A proline set in a helix is the most distinctive residue at this site on a bacterial YlxR domain-containing protein. Its ring offers a small, rigid, nonpolar surface close to charged side chains and loops.

Target: MSRKHVPIRFCVGCGKRSPKQELIRIRVDAKGSLVVGEQGEGRGAYLHNDPSCWEAFGARKGLVRSLRRSVERDVRQALVRKLAGTAKQD

Starting nanobody: EVQLVESGGGLVQTGGSLRLSCTASGSLLDFSLMGWYRQVPGTQYELVAGIFTSGSTLYEDSVKGRFTISRDNAKNTLYLQMNSLKPEDTGMYYCAGELKGSFVYSWGQGTQVTVSS

Computed backbone of the complex, before any changes:
């Protein structure tokens, strides 16, 4: 596989840099909720698919720099519940 | 490797309470996330309540305020206190968790909770 360029992103949970393909992309939908997916325009934030990173992200509130918006703790916690539930459906 | 055994399920009237227990064959601290999942027949599992290694908890909106997850790390036992039970809470409840540093989940065999009107 060609590796001419591998985009690097920060995980919004742990703050470490990783290749983008090792992260899940999250974004804010029209209702102000956080959703997982590569689809959709606008800024994305990136997060390891790792419960410790989910926990760290969900415990904070306020500005998410990569999204350029404040995201309240309850909105973050809703995402964490979705990730925890989805991880059980393989 | 790690075995999880649930107990405490049963038949209870609406408004009643049950306490589920899940005993692990190893340390609960080996899990990055543990929780209780329930299954409505014909669907996938849904997370009811979870607890991270740190002790931080999370709850499904429909059970928030009625259910409490807790653990006793010395006894390697996870609990779910279920109060103000409703017929909608009826289902098979599973204790499960993801081992640290892996995507491998350990699951119990489940315990049935039935809430009658």
């Amino acid at each position: 596989m060609s590796r001419k360029h591998v985009p690097i992103r920060f995980c919004v949970g742990c703050g470490k840099r990783s290749p983008k393909q090792e992260l899940i992309r999250i974004r804010v939908d029209a209702k102000g909720s956080l959703v997982v997916g590569e689809q959709g325009e606008g800024r994305g934030a990136y997060l390891h698919n790792d419960p410790s990173c989910w926990e760290a992200f969900g415990a904070r509130k306020g500005l998410v720099r990569s999204l350029r918006r404040s995201v309240e703790r309850d909105v973050r916690q809703a995402l964490v519940r979705k990730l925890a539930g989805t991880a059980k459906q393989d | 490797e790690v075995q999880l055994v649930e107990s405490g399920g049963g038949l209870v009237q609406t408004g009643g309470s049950l306490r589920l227990s899940c005993t692990a064959s190893g340390s609960l601290l080996d899990f990055s996330l543990m929780g209780w999942y329930r299954q409505v027949p014909g669907t996938q599992y849904e997370l009811v309540a979870g607890i991270f290694t740190s002790g931080s908890t999370l709850y499904e909106d429909s059970v928030k305020g009625r259910f409490t997850i807790s653990r006793d790390n010395a006894k390697n036992t996870l609990y779910l206190q279920m109060n103000s039970l409703k017929p909608e809470d009826t289902g098979m409840y599973y204790c499960a968790g993801e081992l640290k540093g892996s995507f491998v989940y350990s699951w119990g065999q489940g315990t049935q909770v039935t809430v009658s009107s």

Residues are numbered sequentially along each chain, not by an antibody scheme. All structures and outcomes here are computed, and none is a measurement of binding.

That proline is the target's Pro51, and the starting nanobody meets it with side chains from each of its binding loops, CDR1, CDR2 and CDR3. Every change below is in the nanobody.

## Tyrosine 52 and valine 56

Phenylalanine 52 to tyrosine and serine 56 to valine make the modelled interaction much weaker. In CDR2, Phe52 lies against the target's Pro51 and Glu55, while Ser56 hydrogen-bonds to Glu55. Valine cannot make that bond, but the model finds no reliable placement for the variant, so the cause is uncertain.

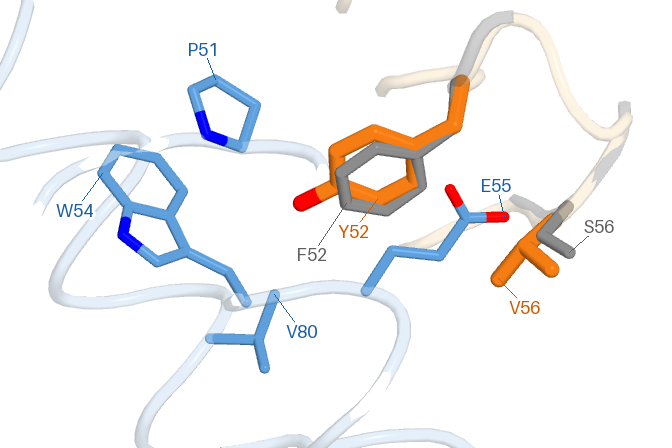
Phenylalanine 52 to tyrosine and serine 56 to valine, overlaid on the earlier pose near Pro51 and Glu55, with old side chains gray, new ones orange and target residues blue. Throughout, dashed lines are the polar contacts of just the one model drawn; the discussion ignores those that don't recur across predictions.

## Tyrosines at 52 and 56

With phenylalanine 52 to tyrosine and serine 56 to tyrosine, binding is far less likely, by the model. No dependable pose emerges. Tyrosine retains a hydroxyl at 56, but holds it much farther from the backbone, perhaps out of position for the target's Glu55.

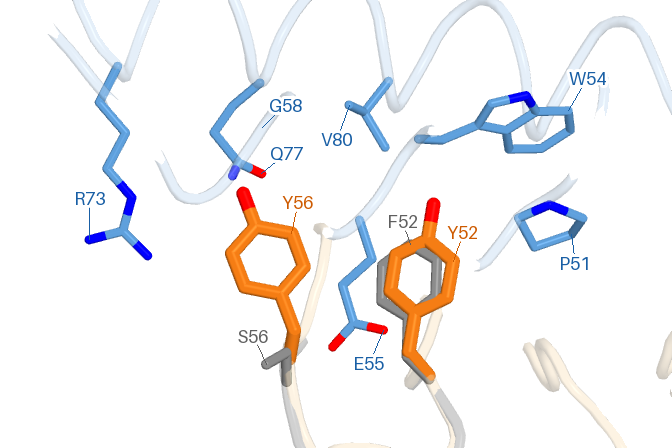
Phenylalanine 52 and serine 56 to tyrosine, overlaid on the earlier pose near the target's Pro51, Glu55 and Val80.

## Valine 33 and tyrosine 52

Leucine 33 to valine, with phenylalanine 52 to tyrosine, sharply weakens the modelled interaction. Leu33 in CDR1 touches the target's Pro51 and Ala84, a span valine may be too short to cover. The variant's placement is unclear, and Tyr52, never tested alone, cannot take all the blame.

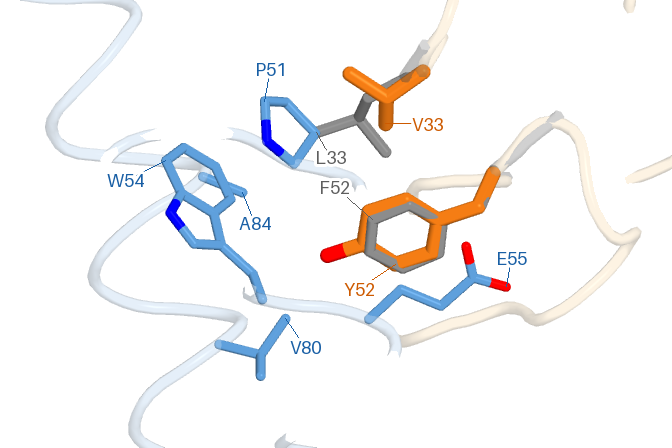
Leucine 33 to valine and phenylalanine 52 to tyrosine, overlaid on the earlier pose near the target's Pro51 and Ala84.

## Tyrosine 33 and threonine 54

Changing leucine 33 to tyrosine and serine 54 to threonine leaves the nanobody less likely to bind, by the model. Ser54 in CDR2 also hydrogen-bonds to the target's Glu55. Both replacements add bulk and might crowd the interface, though there is no trustworthy pose to check.

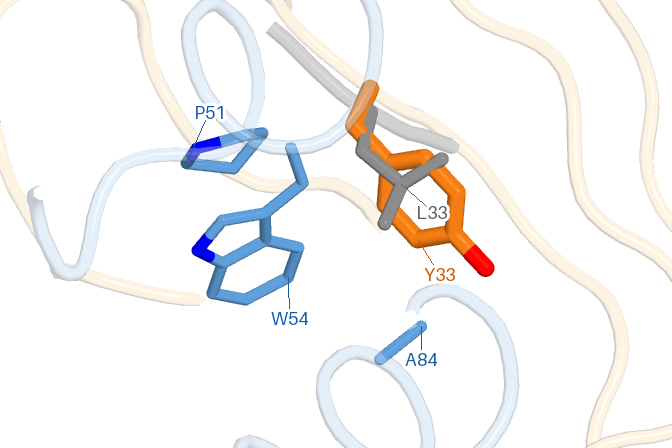
Leucine 33 to tyrosine, overlaid on the earlier pose near the target's Pro51, Trp54 and Ala84.

## Leucine 56

Serine 56 to leucine, alone, makes the modelled interaction much weaker, and the docking becomes uncertain. A larger, oily group replaces the hydroxyl that bonds to the target's Glu55. The likely lesson is that a carboxylate is poorly served by a neighbor that cannot donate a hydrogen bond.

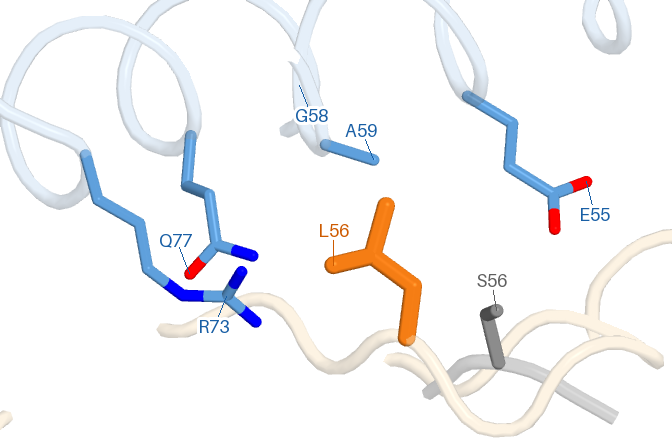
Serine 56 to leucine, near the target's Glu55, Arg73 and Gln77.

## Histidine 52 and lysine 103

Phenylalanine 52 to histidine plus phenylalanine 103 to lysine is far less likely to bind, by the model. The original rings rest on the target's Pro51 and Glu55 and, from CDR3, on its Asn49. Both positions become more polar, and without a settled pose their effects cannot be separated.

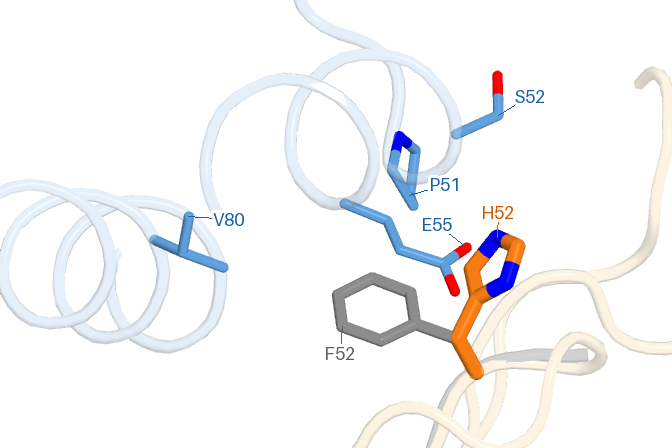
Phenylalanine 52 to histidine, overlaid on the earlier pose near the target's Pro51, Glu55 and Val80.

## Alanine 33 and tyrosine 56

After leucine 33 to alanine and serine 56 to tyrosine, the modelled interaction weakens greatly. Alanine removes most of the side chain touching the target's Pro51 and Ala84, while tyrosine adds bulk beside its Glu55. Either could explain why the model cannot place this variant.

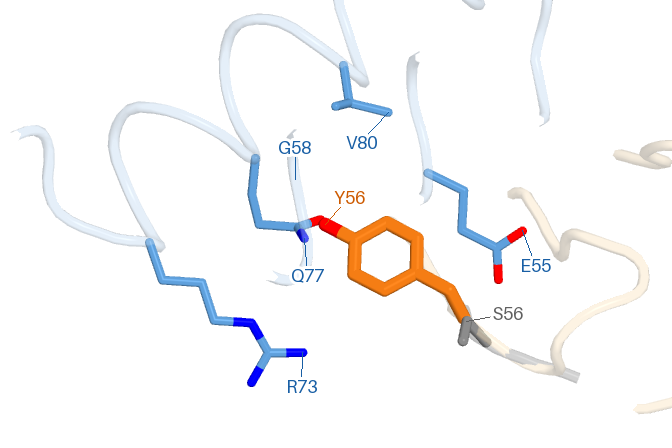
Serine 56 to tyrosine, overlaid on the earlier pose near the target's Glu55, Gln77 and Val80.

## Isoleucine 32 and lysine 56

Serine 32 to isoleucine and serine 56 to lysine give a weaker modelled interaction. Ser32 in CDR1 touches the target's Pro51. Isoleucine could in principle suit that ring, and lysine could pair with the target's Glu55, yet no convincing pose appears. Complementary chemistry may still need the right size.

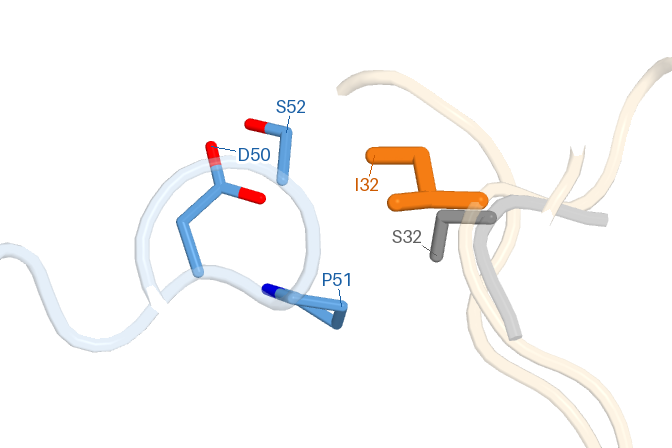
Serine 32 to isoleucine, near the target's Asp50, Pro51 and Ser52.

## Tyrosine 97

Glycine 97 to tyrosine makes binding much less likely, by the model. Gly97 in CDR3 has no lasting contact with the target, and the variant has no reliable pose. Contacts do not explain this, though a large ring might disturb the loop's shape.

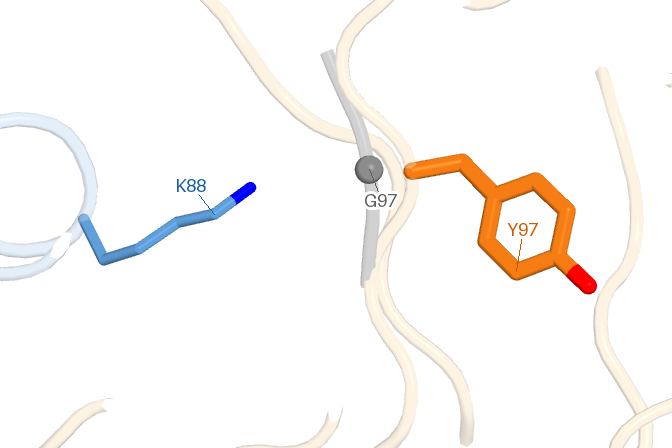
Glycine 97 to tyrosine, overlaid on the earlier pose near the target's Lys88.

## Alanine 59 and threonine 103

Tyrosine 59 to alanine and phenylalanine 103 to threonine make the modelled interaction stronger. The backbone of Tyr59 in CDR2 hydrogen-bonds to the target's Arg81, whereas Ala59 only grazes it. Thr103 gives up the contact with the target's Asn49, and Ser56 stops packing against Glu55 but keeps its hydrogen bond.

These losses do not explain the gain, though they show that neither ring is required. Both changes carry forward into the best design so far.

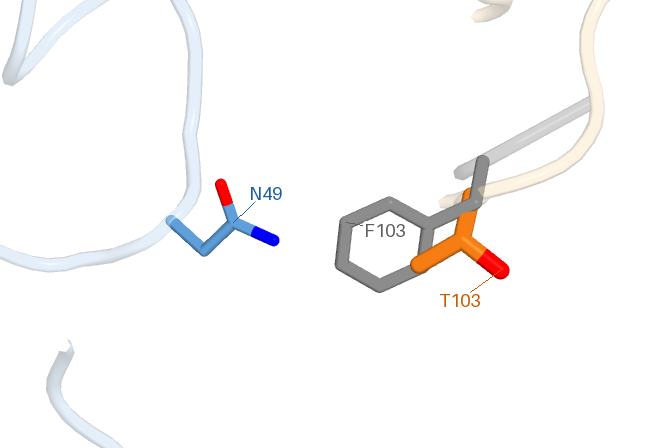
Phenylalanine 103 to threonine, near the target's Asn49.

## Alanine 32 and histidine 56

With serine 32 to alanine and serine 56 to histidine, the modelled interaction gets weaker. Ala32 still touches the target's Pro51, and His56 still hydrogen-bonds to its Glu55. The contacts offer no explanation, but keeping that bond is evidently not enough here.

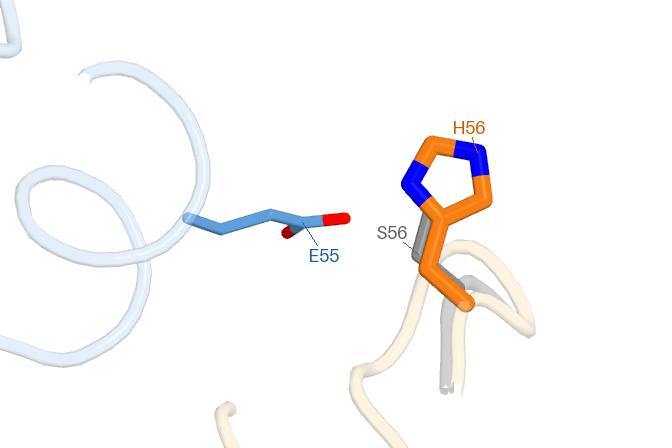
Serine 56 to histidine, beside the target's Glu55.

## Leucine 52 and isoleucine 59

Phenylalanine 52 to leucine, paired with alanine 59 to isoleucine, is much less likely to bind, by the model. The pose is unresolved. Leucine may fit the target's Pro51 and Glu55 less well than a flat ring does, but the branched isoleucine near its Arg81 could also be responsible.

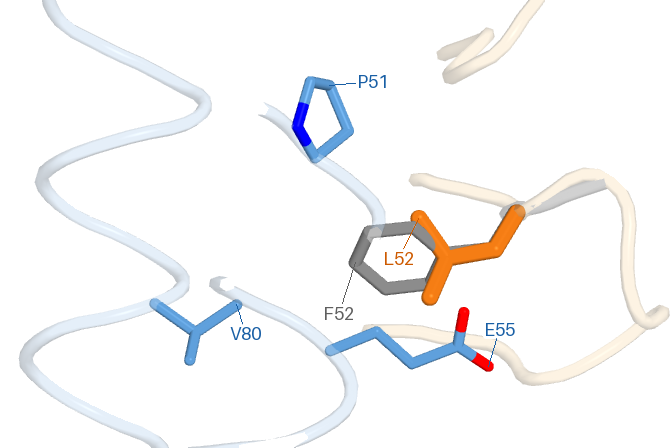
Phenylalanine 52 to leucine, overlaid on the earlier pose near the target's Pro51, Glu55 and Val80.

## Glycine 59

Alanine 59 to glycine leaves the modelled interaction about the same. Either residue only brushes the target's Arg81, so the methyl group probably contributes little. The nanobody's Leu58 gains contact with the target's Val80, and its Lys64 is no longer close to the like-charged Arg81, without net benefit. Alanine stays.

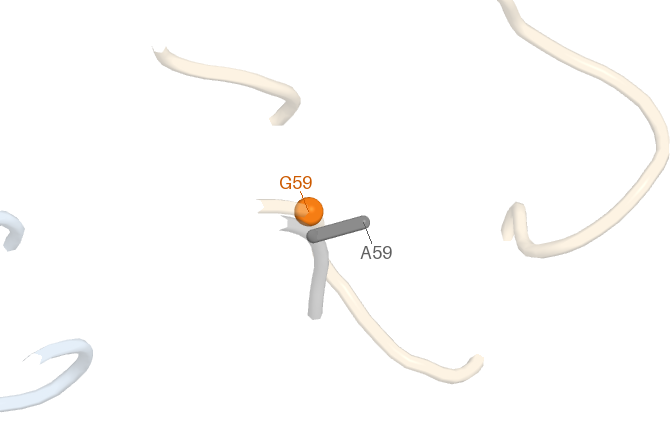
Alanine 59 to glycine, with no target residue near enough to draw.

## Leucine 53 and tryptophan 105

Threonine 53 to leucine and tyrosine 105 to tryptophan make the nanobody more likely to bind, by the model. Position 53 in CDR2 has no consistent target contact either way. In CDR3, Tyr105 lies against the target's Ala87 and Lys88, while Trp105 keeps only Ala87.

Elsewhere, the nanobody's framework Tyr45 gains a hydrogen bond to the target's Gln89, and its Phe52 reaches the target's Val80. This suggests a small reseating of the interface, which either change could cause. Both are kept.

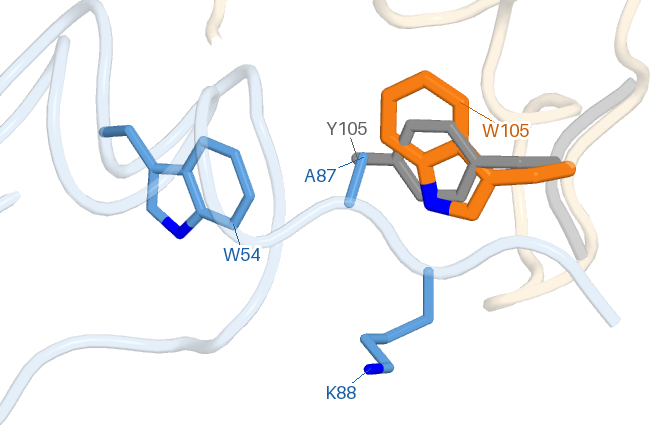
Tyrosine 105 to tryptophan, near the target's Trp54, Ala87 and Lys88.

## Glutamate 54 and proline 59

The modelled interaction gets far weaker with serine 54 to glutamate and alanine 59 to proline. Glutamate replaces a hydrogen-bond donor with a negative charge beside the target's Glu55, and proline constrains the backbone. Both are plausible causes, with no firm pose to decide between them.

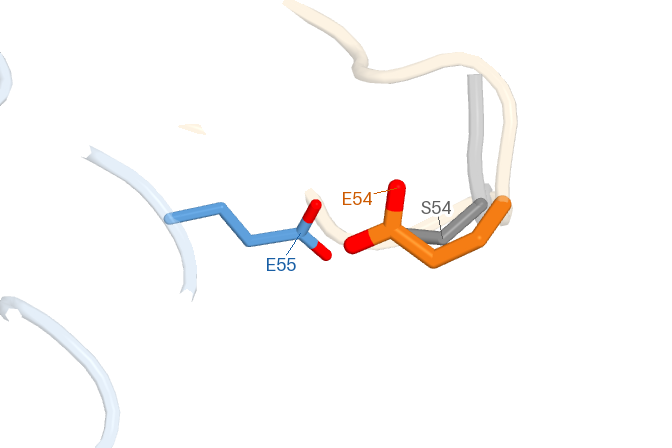
Serine 54 to glutamate, overlaid on the earlier pose near the target's Glu55.

## Alanine 54

Serine 54 to alanine is far less likely to bind, by the model, and loses any well-defined pose. The change removes only the hydroxyl that bonds to the target's Glu55. With no added bulk to blame, that hydrogen bond appears central.

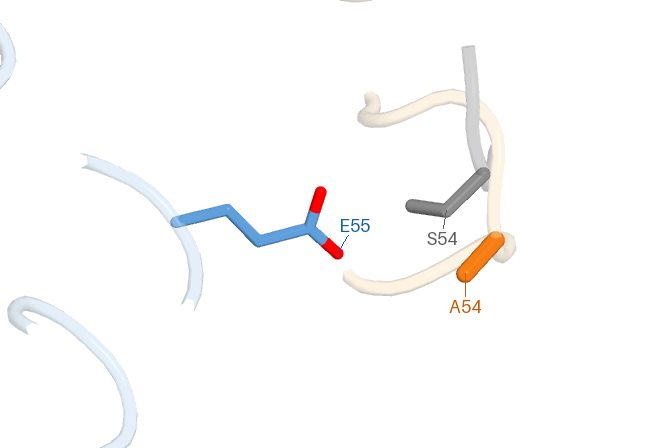
Serine 54 to alanine, beside the target's Glu55.

## Arginine 98

Glutamate 98 to arginine makes the modelled interaction much stronger. Glu98 in CDR3 simply rests against the target's Pro51. Arg98 keeps that contact, lies along the target's Asn49, and hydrogen-bonds to both its side chain and its backbone. Arginine's reach and donor-rich tip probably suit this loop better than a carboxylate does. The change is kept, although the nanobody's Leu47 loses contact with the target's Ala84.

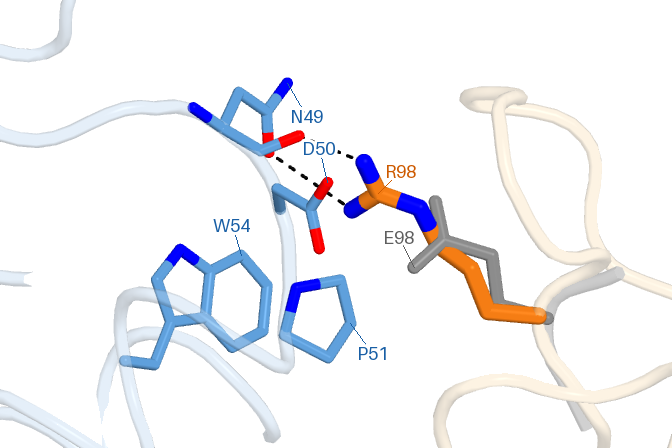
Glutamate 98 to arginine, near the target's Asn49, Asp50, Pro51 and Trp54.

## What this target wants

The best design overall carries Leu53, Ala59, Arg98, Thr103 and Trp105. It has a confidently predicted interface and is much more likely to bind than the start, by the model.

Final nanobody: EVQLVESGGGLVQTGGSLRLSCTASGSLLDFSLMGWYRQVPGTQYELVAGIFLSGSTLAEDSVKGRFTISRDNAKNTLYLQMNSLKPEDTGMYYCAGRLKGSTVWSWGQGTQVTVSS

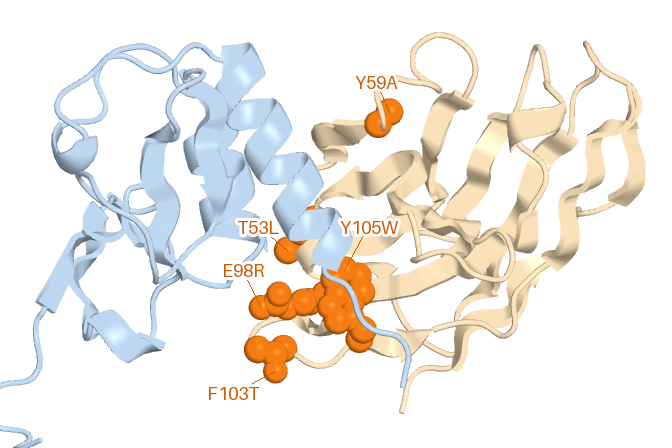
The final complex, with the target pale blue, the nanobody pale orange and the changed side chains as orange spheres.

The predictions favor small hydroxyl-bearing side chains at nanobody positions 54 and 56, facing the target's Glu55, and arginine at 98 to engage its Asn49. Around the target's Pro51, they favor keeping the nanobody's Ser32, Leu33 and Phe52, although these were only changed in combinations.

The modelled framework carries the rest of the interface. The nanobody's Tyr37, Tyr45 and Trp107, with Trp105 from CDR3, meet the target between Ala84 and Gln89, while the nanobody's Asp61 forms a salt bridge with the target's Arg81. Nanobody position 59 can be small, and 103 needs no ring.

The predictions argue against removing the hydroxyl at 54, putting a larger side chain at 56, or replacing Gly97 with a bulky ring.